Target, pyrimidine/purine nucleoside phosphorylase: MSDKFDNVSVGKKANVFFDGKCVSHSVFFPDGSRKTVGVILPGSQLTFNVGAPELMEITSGTCDVKIAGEAAFKTYTAGTSFKVAENGSFDIHAKDEVNYVCSFG

Starting antibody Fv (each chain numbered sequentially, with H: for heavy, L: for light and no prefix for target residues): VH: EVKLQQSGAELVKPGASVKLSCTASGFTFTSSYMHWVKQRPGQGLEWIGRIYPGSGSTKYDPKFQGKATITVDMYSNIAYLRLTSLTSEDTAVYYCGRSVGDGPIYLWGAGTTVTVSS VL: DIELTQSPSSVPVTLGESVSISCRSSTSLLEDDNYNPLYWFLQRPGQSPQLLIYYATLRFSGVSDRFSGSGSGTDFTLRISRVEAGDFGVYYCLQGKYYPYTFGSGTKLEIK

Folding the sequences together gives this model.
């Protein structure tokens, strides 16, 4: 996984969730697709509901994630990822500062 | 070079079936959504449906359920639209298009004209 | 199905004038991250549609800055400043939030 995206546009206004516990910026690619690059603050325990399917790639830190319909939390660290189905949800517990890239569709 | 090349015009009789093709080049076919859009003469655009080639997953406008079938050939990077039980209402230009993720249909083919005539 | 209502259905315009085209959605298209999957296309006579604006307000690569999109939720506007000959054709909005995806009825931009 590259440390950076090249040839992209960045949305200047941040996406702020859960009173600032999760913050991201949208990144737009030449084909009109987007991803978000964000951070979840240490100790946060958040529930996300999704519309389009999502791929969550963890780029740093450690978190425990339970995807709705699965039996238990699973630990994710840098270089690991999980998928969330259309109209699904997941709980994420950040053990430290968690950085991620989210892709849609 | 990123492009979508559509098959040539079709003249068909009522009740027949037709299979249109859309050949993709210059991008990763498995990570694309491939869409089909209908336009009757002098009329607006109608979204028929789309396929995600990586999984074969499809979505259709209910109006086209039973009329249209979208498939892919992963090895040749071709998306297909099959139309069955053709009537004069199926006379139209059919466009294929590509999107990535939840993004727009940013790349379009030139369209294939289907004429249903007795 | 989500209905997109475009107005006007046709508008005659003199070269060099500015024009605004409306697209109204029967339900809000706003996503939780404040983007609207609402796209604008131009279809020139005899051509396939061309993407102009995506996510309601973002200009696609290579599209003239004379085109701008605005709006959120249910009401969206495409503005074309200093209309040029290449701008004539039919403009469509498309929503990509809910299946089935739906196009607006179109707005024809004509030489006055």
């Amino acid at each position: 996984m590259s440390d950076k995206f090249d040839n992209v546009s960045v949305g200047k206004k941040a996406n702020v969730f859960f009173d600032g516990k999760c913050v991201s910026h949208s990144v737009f690619f030449p084909d009109g697709s987007r991803k978000t690059v964000g951070v979840i603050l240490p100790g946060s325990q958040l529930t996300f509901n999704v519309g389009a399917p999502e791929l969550m790639e963890i780029t740093s830190g450690t978190c425990d994630v339970k995807i709705a319909g699965e039996a238990a939390f699973k630990t994710y660290t840098a270089g690991t990822s999980f998928k969330v189905a259309e109209n699904g949800s997941f709980d994420i517990h950040a053990k430290d500062e968690v950085n991620y890239v989210c892709s849609f569709g | 070079e990123v492009k979508l090349q559509q098959s040539g015009a079709e003249l068909v009789k009522p009740g027949a079936s037709v299979k249109l093709s859309c050949t993709a080049s210059g991008f990763t076919f498995t990570s694309s959504y491939m869409h089909w859009v209908k336009q009757r003469p002098g009329q607006g655009l109608e979204w028929i449906g789309r396929i995600y080639p990586g999984s074969g997953s499809t979505k259709y406008d209910p109006k086209f359920q039973g009329k249209a079938t979208i498939t892919v050939d992963m090895y040749s990077n071709i998306a297909y639209l099959r139309l069955t039980s053709l009537t004069s209402e199926d006379t139209a230009v059919y466009y294929c298009g590509r999107s990535v993720g939840d993004g727009p249909i940013y790349l379009w083919g030139a369209g294939t004209t289907v004429t249903v005539s007795s | 199905d989500i209905e997109l209502t475009q107005s006007p259905s046709s508008v005659p315009v003199t070269l060099g004038e500015s024009v605004s085209i409306s697209c109204r959605s029967s339900t809000s298209l706003l996503e939780d991250d404040n983007y609207n999957p609402l796209y604008w296309f131009l279809q020139r006579p005899g051509q396939s549609p061309q993407l102009l604006i995506y996510y309601a307000t973002l200009r696609f690569s290579g599209v003239s800055d004379r085109f701008s999109g605005s709006g959120s939720g249910t009401d969206f506007t495409l503005r074309i400043s200093r209309v040029e000959a290449g701008d004539f054709g039919v403009y469509y909005c498309l929503q990509g939030k809910y299946y089935p995806y739906t196009f607006g009825s179109g707005t024809k931009l004509e030489i006055k």

All structures and binding effects described here are computed predictions, not laboratory measurements.

## Step 1: H:D102G

Problem: Does H:D102G, in CDR-H3, improve complementarity with the target?

Solution: No, predicted binding worsens. H:Asp102 forms a salt bridge with target Arg34 and rests against Phe104, which glycine only grazes. H:Tyr52 gains contact with Pro53 and Gly105, but H:Val100 and H:Tyr106 leave Asp31, and L:Asp33 also loses its bridge to Arg34. Stripping that arginine of acidic partners probably contributes to the loss. The starting design remains the template, the best design so far.

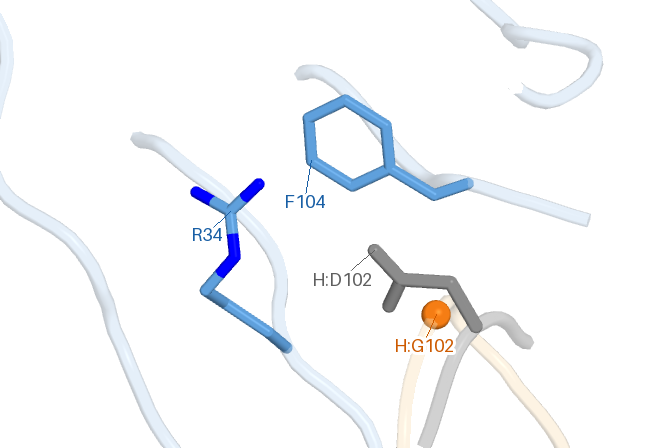
H:D102G, with the old side chain in gray, the new residue in orange and target Arg34 and Phe104 in blue. These views use one predicted model apiece and draw its polar contacts as dashes; only those that persist from model to model count as bonds in the text.

## Step 2: H:G101D

Problem: How does the H:G101D variant bind compared with the template?

Solution: It is predicted to bind far more weakly. H:Gly101, in CDR-H3, lies just within reach of target Phe104 and Gly105. The variant cannot be placed reliably, so its contacts are unknown. The loop may need glycine's small size or backbone freedom.

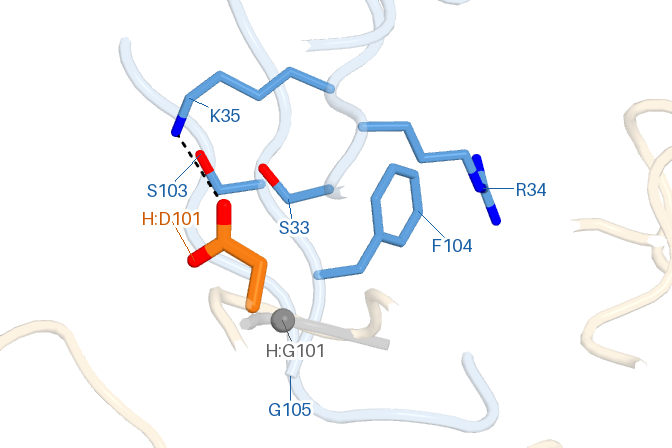
H:G101D, with target residues including Arg34, Phe104 and Gly105.

## Step 3: H:V100L + H:G103P

Problem: Is binding enhanced by H:V100L + H:G103P, both in CDR-H3?

Solution: No, predicted binding is greatly diminished. In the template, H:Val100 sits against target Asp31 and Ser33, and H:Gly103 brushes Gly32. The variant yields no trustworthy complex. Leucine adds bulk and proline restricts the backbone, and either could disturb the loop.

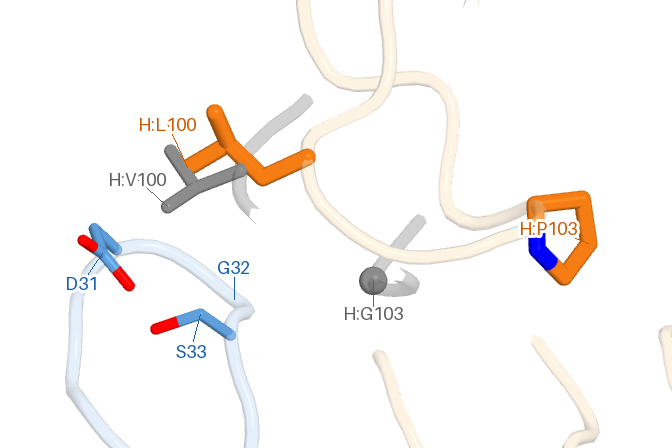
H:V100L + H:G103P, with target Asp31, Gly32 and Ser33.

## Step 4: L:L58W

Problem: In the computational model, does L:L58W, in CDR-L2, tighten or loosen the complex?

Solution: It loosens the complex. Tryptophan keeps leucine's contact with target Phe28 and extends to Ser9 and Gly11, while contacts with Gly105 and Phe17 appear elsewhere. However, Arg34 loses its salt bridge to L:Asp33 and its packing with L:Tyr55, which may outweigh the added surface.

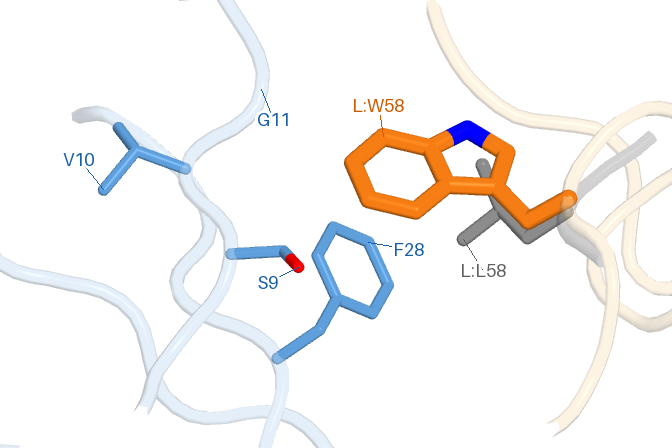
L:L58W, with target Ser9, Val10, Gly11 and Phe28.

## Step 5: L:L58I

Problem: Does the L:L58I variant gain or lose affinity?

Solution: It loses predicted affinity. Isoleucine meets target Phe28 as leucine does, and L:Tyr54 joins it there. H:Tyr52 replaces H:Tyr33 against Gly105, and H:Val100 leaves Asp31. These exchanges do not clearly explain the loss, though leucine's shape seems to suit the site better than either replacement.

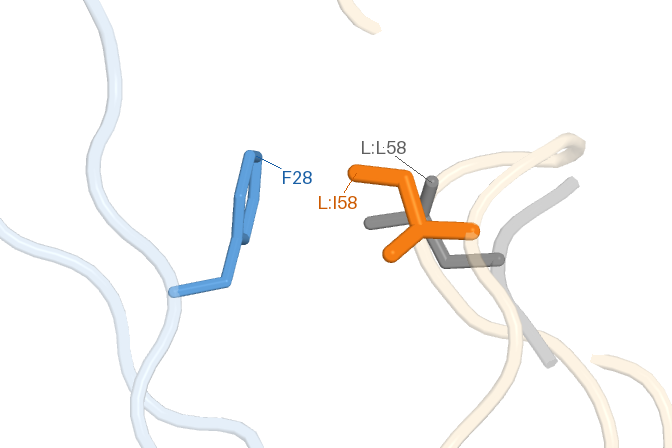
L:L58I beside target Phe28.

## Step 6: L:Y35I

Problem: Is binding preserved with L:Y35I, in CDR-L1?

Solution: In the model, it is preserved and improved. Tyrosine lies against target Ser26 and Phe28, whereas isoleucine settles against Arg34. Elsewhere, H:Ser57 gains a hydrogen bond to Glu86, H:Tyr52 meets Pro53 and L:Asn34 meets Lys13, although some heavy-chain packing with Gly105, Asp31 and Phe104 disappears. A compact hydrophobic group may suit arginine's hydrocarbon stem and let the antibody reseat. This variant becomes the template.

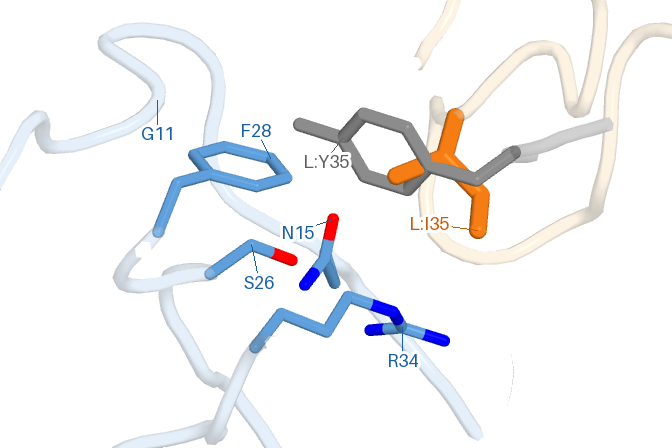
L:Y35I, with target residues including Ser26, Phe28 and Arg34.

## Step 7: H:S57R

Problem: Does H:S57R, in CDR-H2, improve complementarity at the interface?

Solution: No, predicted binding worsens. Serine hydrogen-bonds to target Glu86, while arginine hardly reaches that residue despite its opposite charge. The short hydroxyl side chain apparently fits the spacing better than a long, flexible cation.

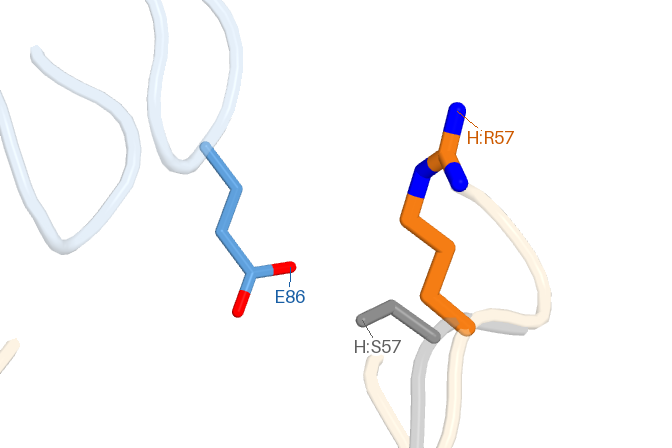
H:S57R beside target Glu86.

## Step 8: H:Y33V + L:Y54F

Problem: How does the H:Y33V + L:Y54F variant bind compared with the template?

Solution: It is predicted to bind more tightly. In CDR-H1, H:Tyr33 touches target Ala52 and hydrogen-bonds to Glu86, whereas valine makes no lasting contact. In the framework, L:Phe54 keeps tyrosine's contacts with Phe28 and Gly32 without needing the hydroxyl. H:Val100 regains Asp31 and H:Asp102 regains Phe104, while L:Asp33 leaves Phe17. Better seating of CDR-H3 may explain the gain, but neither mutation can be credited alone. Both enter the template.

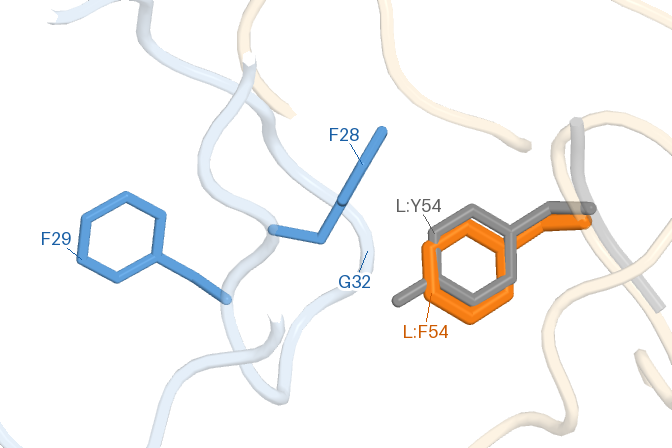
L:Y54F, with target Phe28, Phe29 and Gly32.

## Step 9: H:Y106D

Problem: Is binding enhanced by H:Y106D, in CDR-H3?

Solution: No, predicted binding is essentially unaltered. Tyrosine leans on target Asp31, and aspartate only skims it, suggesting that the ring's contact contributes little overall. The template keeps tyrosine.

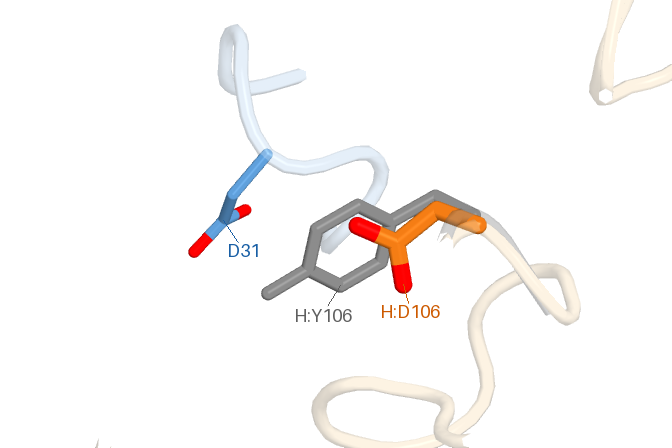
H:Y106D beside target Asp31.

## Step 10: L:D33T

Problem: Does L:D33T, in CDR-L1, tighten or loosen the modelled complex?

Solution: It loosens the modelled complex. Threonine retains aspartate's contact with target Asn15 but, being neutral, cannot keep the salt bridge to Arg34. With other contacts unchanged, the missing charge pair is the likely cause.

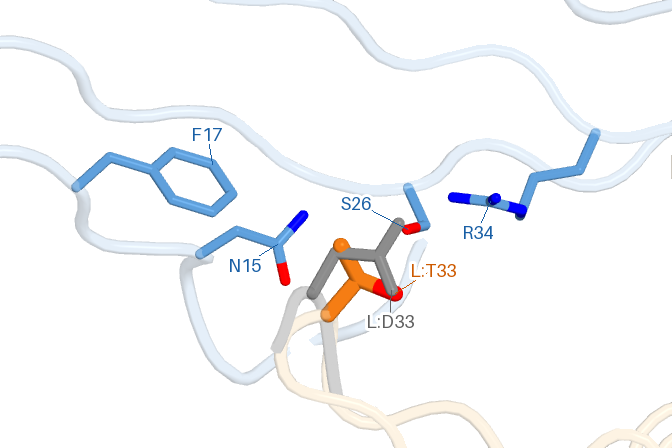
L:D33T, with target Asn15, Phe17, Ser26 and Arg34.

## Step 11: L:D33L

Problem: Does the L:D33L variant gain or lose affinity?

Solution: Its predicted affinity falls sharply. Leucine keeps target Asn15 and adds Phe17, but gives up the Arg34 salt bridge. Neighboring L:Asn34 also loses its hydrogen bonds to Ala14 and Asn15, and H:Ser57 loses its bond to Glu86. This wider damage to polar contacts may be why leucine fares worse than threonine.

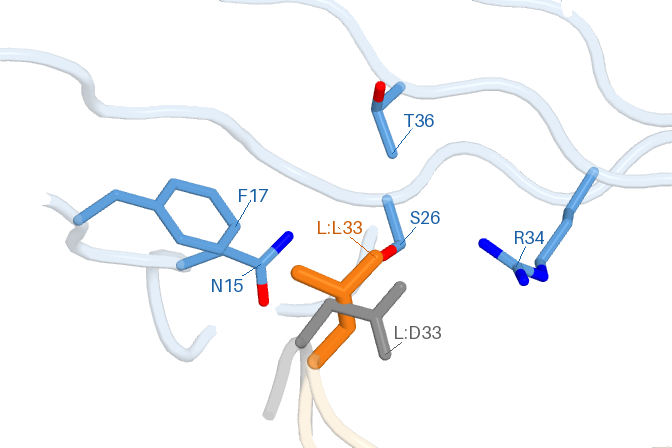
L:D33L, with target residues including Asn15, Phe17 and Arg34.

## Step 12: H:Y106M

Problem: Is binding preserved in the H:Y106M variant?

Solution: Predicted binding is preserved and improved. Methionine has only glancing contact with target Asp31, where tyrosine rests more fully, and L:Phe54 draws away from Phe28. The contacts do not explain the gain. Since aspartate brings no benefit here, simply removing the ring seems insufficient. H:Y106M joins the template.

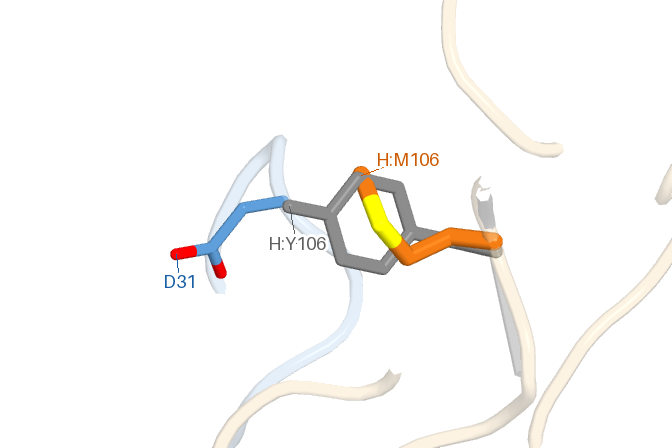
H:Y106M beside target Asp31.

## Step 13: L:N34Y

Problem: Does L:N34Y, in CDR-L1, improve complementarity with the target?

Solution: No, computed binding worsens. Both residues lie against target Lys13, but only asparagine hydrogen-bonds to Asn15 and the backbone of Ala14. Its small amide can donate and accept hydrogen bonds at close range, a geometry that tyrosine probably cannot reproduce.

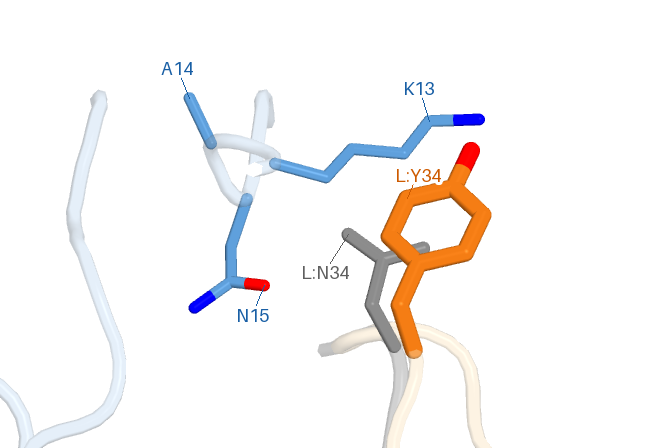
L:N34Y, with target Lys13, Ala14 and Asn15.

## Step 14: L:I35W

Problem: How does the L:I35W variant bind compared with the template?

Solution: It is predicted to bind more weakly. In this template, isoleucine contacts target Phe28 and Arg34. Tryptophan spreads over Gly11, Ser26 and Phe28 but leaves Arg34. Although L:Phe54 regains Phe28, L:Asn34 loses its hydrogen bond to Asn15, suggesting that the large ring unsettles its loop.

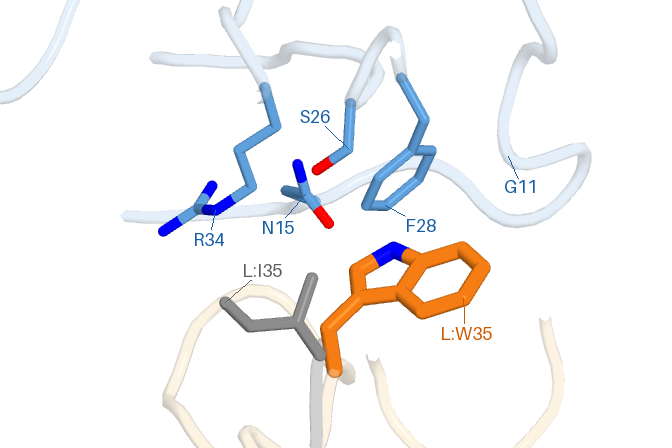
L:I35W, with target Gly11, Asn15, Ser26, Phe28 and Arg34.

## Step 15: L:I35Y

Problem: Is binding enhanced by L:I35Y, which restores the starting residue?

Solution: No, predicted binding is diminished. Tyrosine keeps isoleucine's contacts with target Phe28 and Arg34 and even hydrogen-bonds to the latter. However, L:Asp33 abandons Asn15 and Arg34 for a salt bridge with Lys13, and L:Asn34 trades packing against Lys13 for a hydrogen bond to its backbone. As with tryptophan, aromatic bulk seems to come at the neighbors' expense.

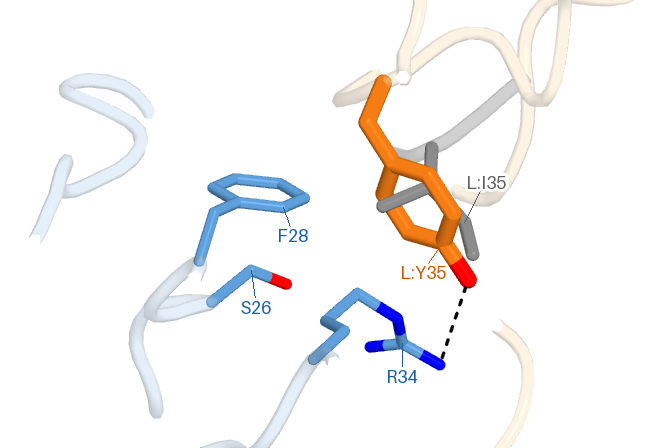
L:I35Y, with target Ser26, Phe28 and Arg34.

## Step 16: H:D102G

Problem: On the current template, does H:D102G tighten or loosen the modelled complex?

Solution: It tightens the modelled complex. Glycine gives up aspartate's salt bridge to target Arg34 and its packing there and at Phe104, merely brushing Phe104 and Gly105. H:Val100 also leaves Ser33. In return, H:Gly101 forms a backbone-to-backbone hydrogen bond with Arg34, and H:Tyr52 meets Glu86.

Unlike in step 1, L:Asp33 keeps its bridge to Arg34. That surviving charge pair and the new backbone bond plausibly explain why the same mutation now helps. It is carried into the template.

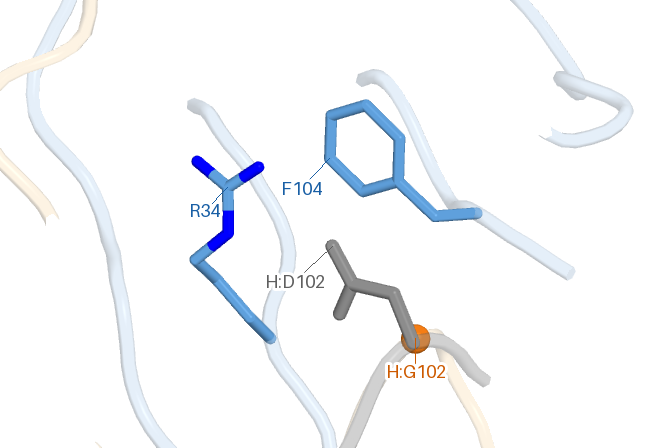
H:D102G, with target Arg34 and Phe104.

## Step 17: H:R50H + L:Y55D

Problem: Does the H:R50H + L:Y55D variant gain or lose affinity?

Solution: It loses a great deal of predicted affinity. In CDR-H2, H:Arg50 forms a salt bridge with target Glu86, which the shorter, mostly neutral histidine scarcely reaches. In CDR-L2, L:Tyr55 lies against Phe28 and Arg34, whereas aspartate only grazes Phe28. H:Tyr52 also leaves Glu86, though H:Val100 regains Ser33. The lost charge pair and lost aromatic packing could both matter, and this step cannot separate them.

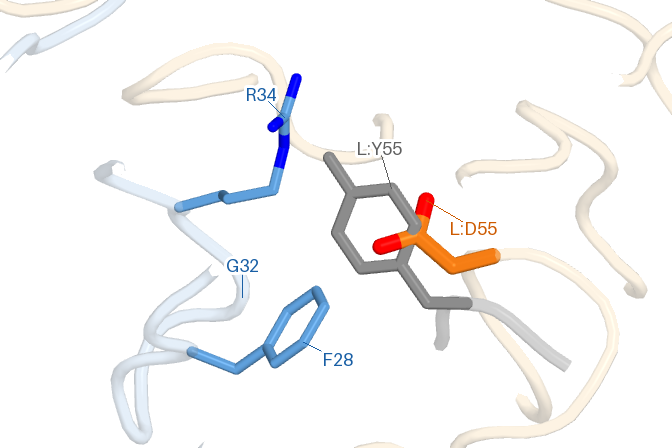
L:Y55D, with target Phe28, Gly32 and Arg34.

## Step 18: H:G101Y

Problem: Is binding preserved in the H:G101Y variant?

Solution: No, predicted binding is greatly reduced. Tyrosine reaches target Ala52, Pro53, Phe104 and Gly105, but the backbone hydrogen bond to Arg34 disappears, and H:Val100 shifts from Asp31 to Ser33. Aspartate also does badly here in step 2, before that bond exists, so the underlying need is probably glycine's size or flexibility.

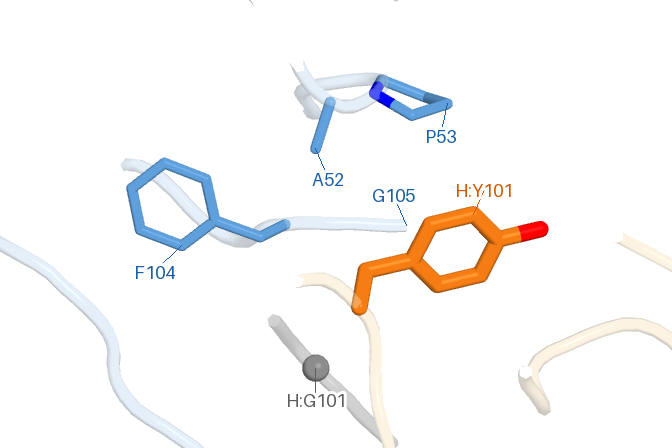
H:G101Y, with the old binder laid onto the new pose beside target Ala52, Pro53, Phe104 and Gly105.

## The resulting design

The best design is the template from step 16, carrying H:Y33V + H:D102G + H:Y106M + L:Y35I + L:Y54F. It is predicted to bind far better than the starting antibody, and its interface is modelled with confidence.

Final sequence: VH: EVKLQQSGAELVKPGASVKLSCTASGFTFTSSVMHWVKQRPGQGLEWIGRIYPGSGSTKYDPKFQGKATITVDMYSNIAYLRLTSLTSEDTAVYYCGRSVGGGPIMLWGAGTTVTVSS VL: DIELTQSPSSVPVTLGESVSISCRSSTSLLEDDNINPLYWFLQRPGQSPQLLIFYATLRFSGVSDRFSGSGSGTDFTLRISRVEAGDFGVYYCLQGKYYPYTFGSGTKLEIK

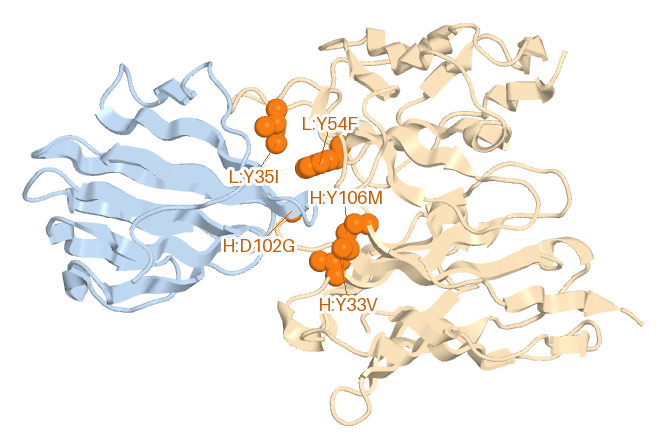
The whole final complex, with the target in pale blue, the binder in pale orange and side chains that differ from the start as orange spheres.

## What this target wants from a binder

The predictions favor surrounding target Arg34 and Phe28 with complementary groups. Arg34 takes a carboxylate from L:Asp33 and a backbone hydrogen bond from H:Gly101. Compact, hydrophobic L:Ile35 and aromatic L:Tyr55 contact both target residues, while L:Leu58 covers Phe28. Glycine at H:102 is favored in the setting where L:Asp33 keeps its salt bridge.

Around this core, the models favor a small amide at L:34 for Ala14 and Asn15, and a short hydroxyl at H:57 for Glu86, which also pairs with positively charged H:Arg50 and meets the ring of H:Tyr52. Nonpolar H:Val100, H:Pro104, L:Phe54 and L:Phe60 cover the turn at Asp31 and Gly32. Methionine is preferred at H:106, for reasons the contacts leave open.

The predictions argue against side chains at H:101, neutral replacements for L:Asp33, aromatic rings at L:34 or L:35, arginine at H:57, and tryptophan or isoleucine at L:58. They also disfavor the pairs H:V100L + H:G103P and H:R50H + L:Y55D. Extra contact surface tends not to pay when it displaces the polar contacts around Arg34 and Asn15.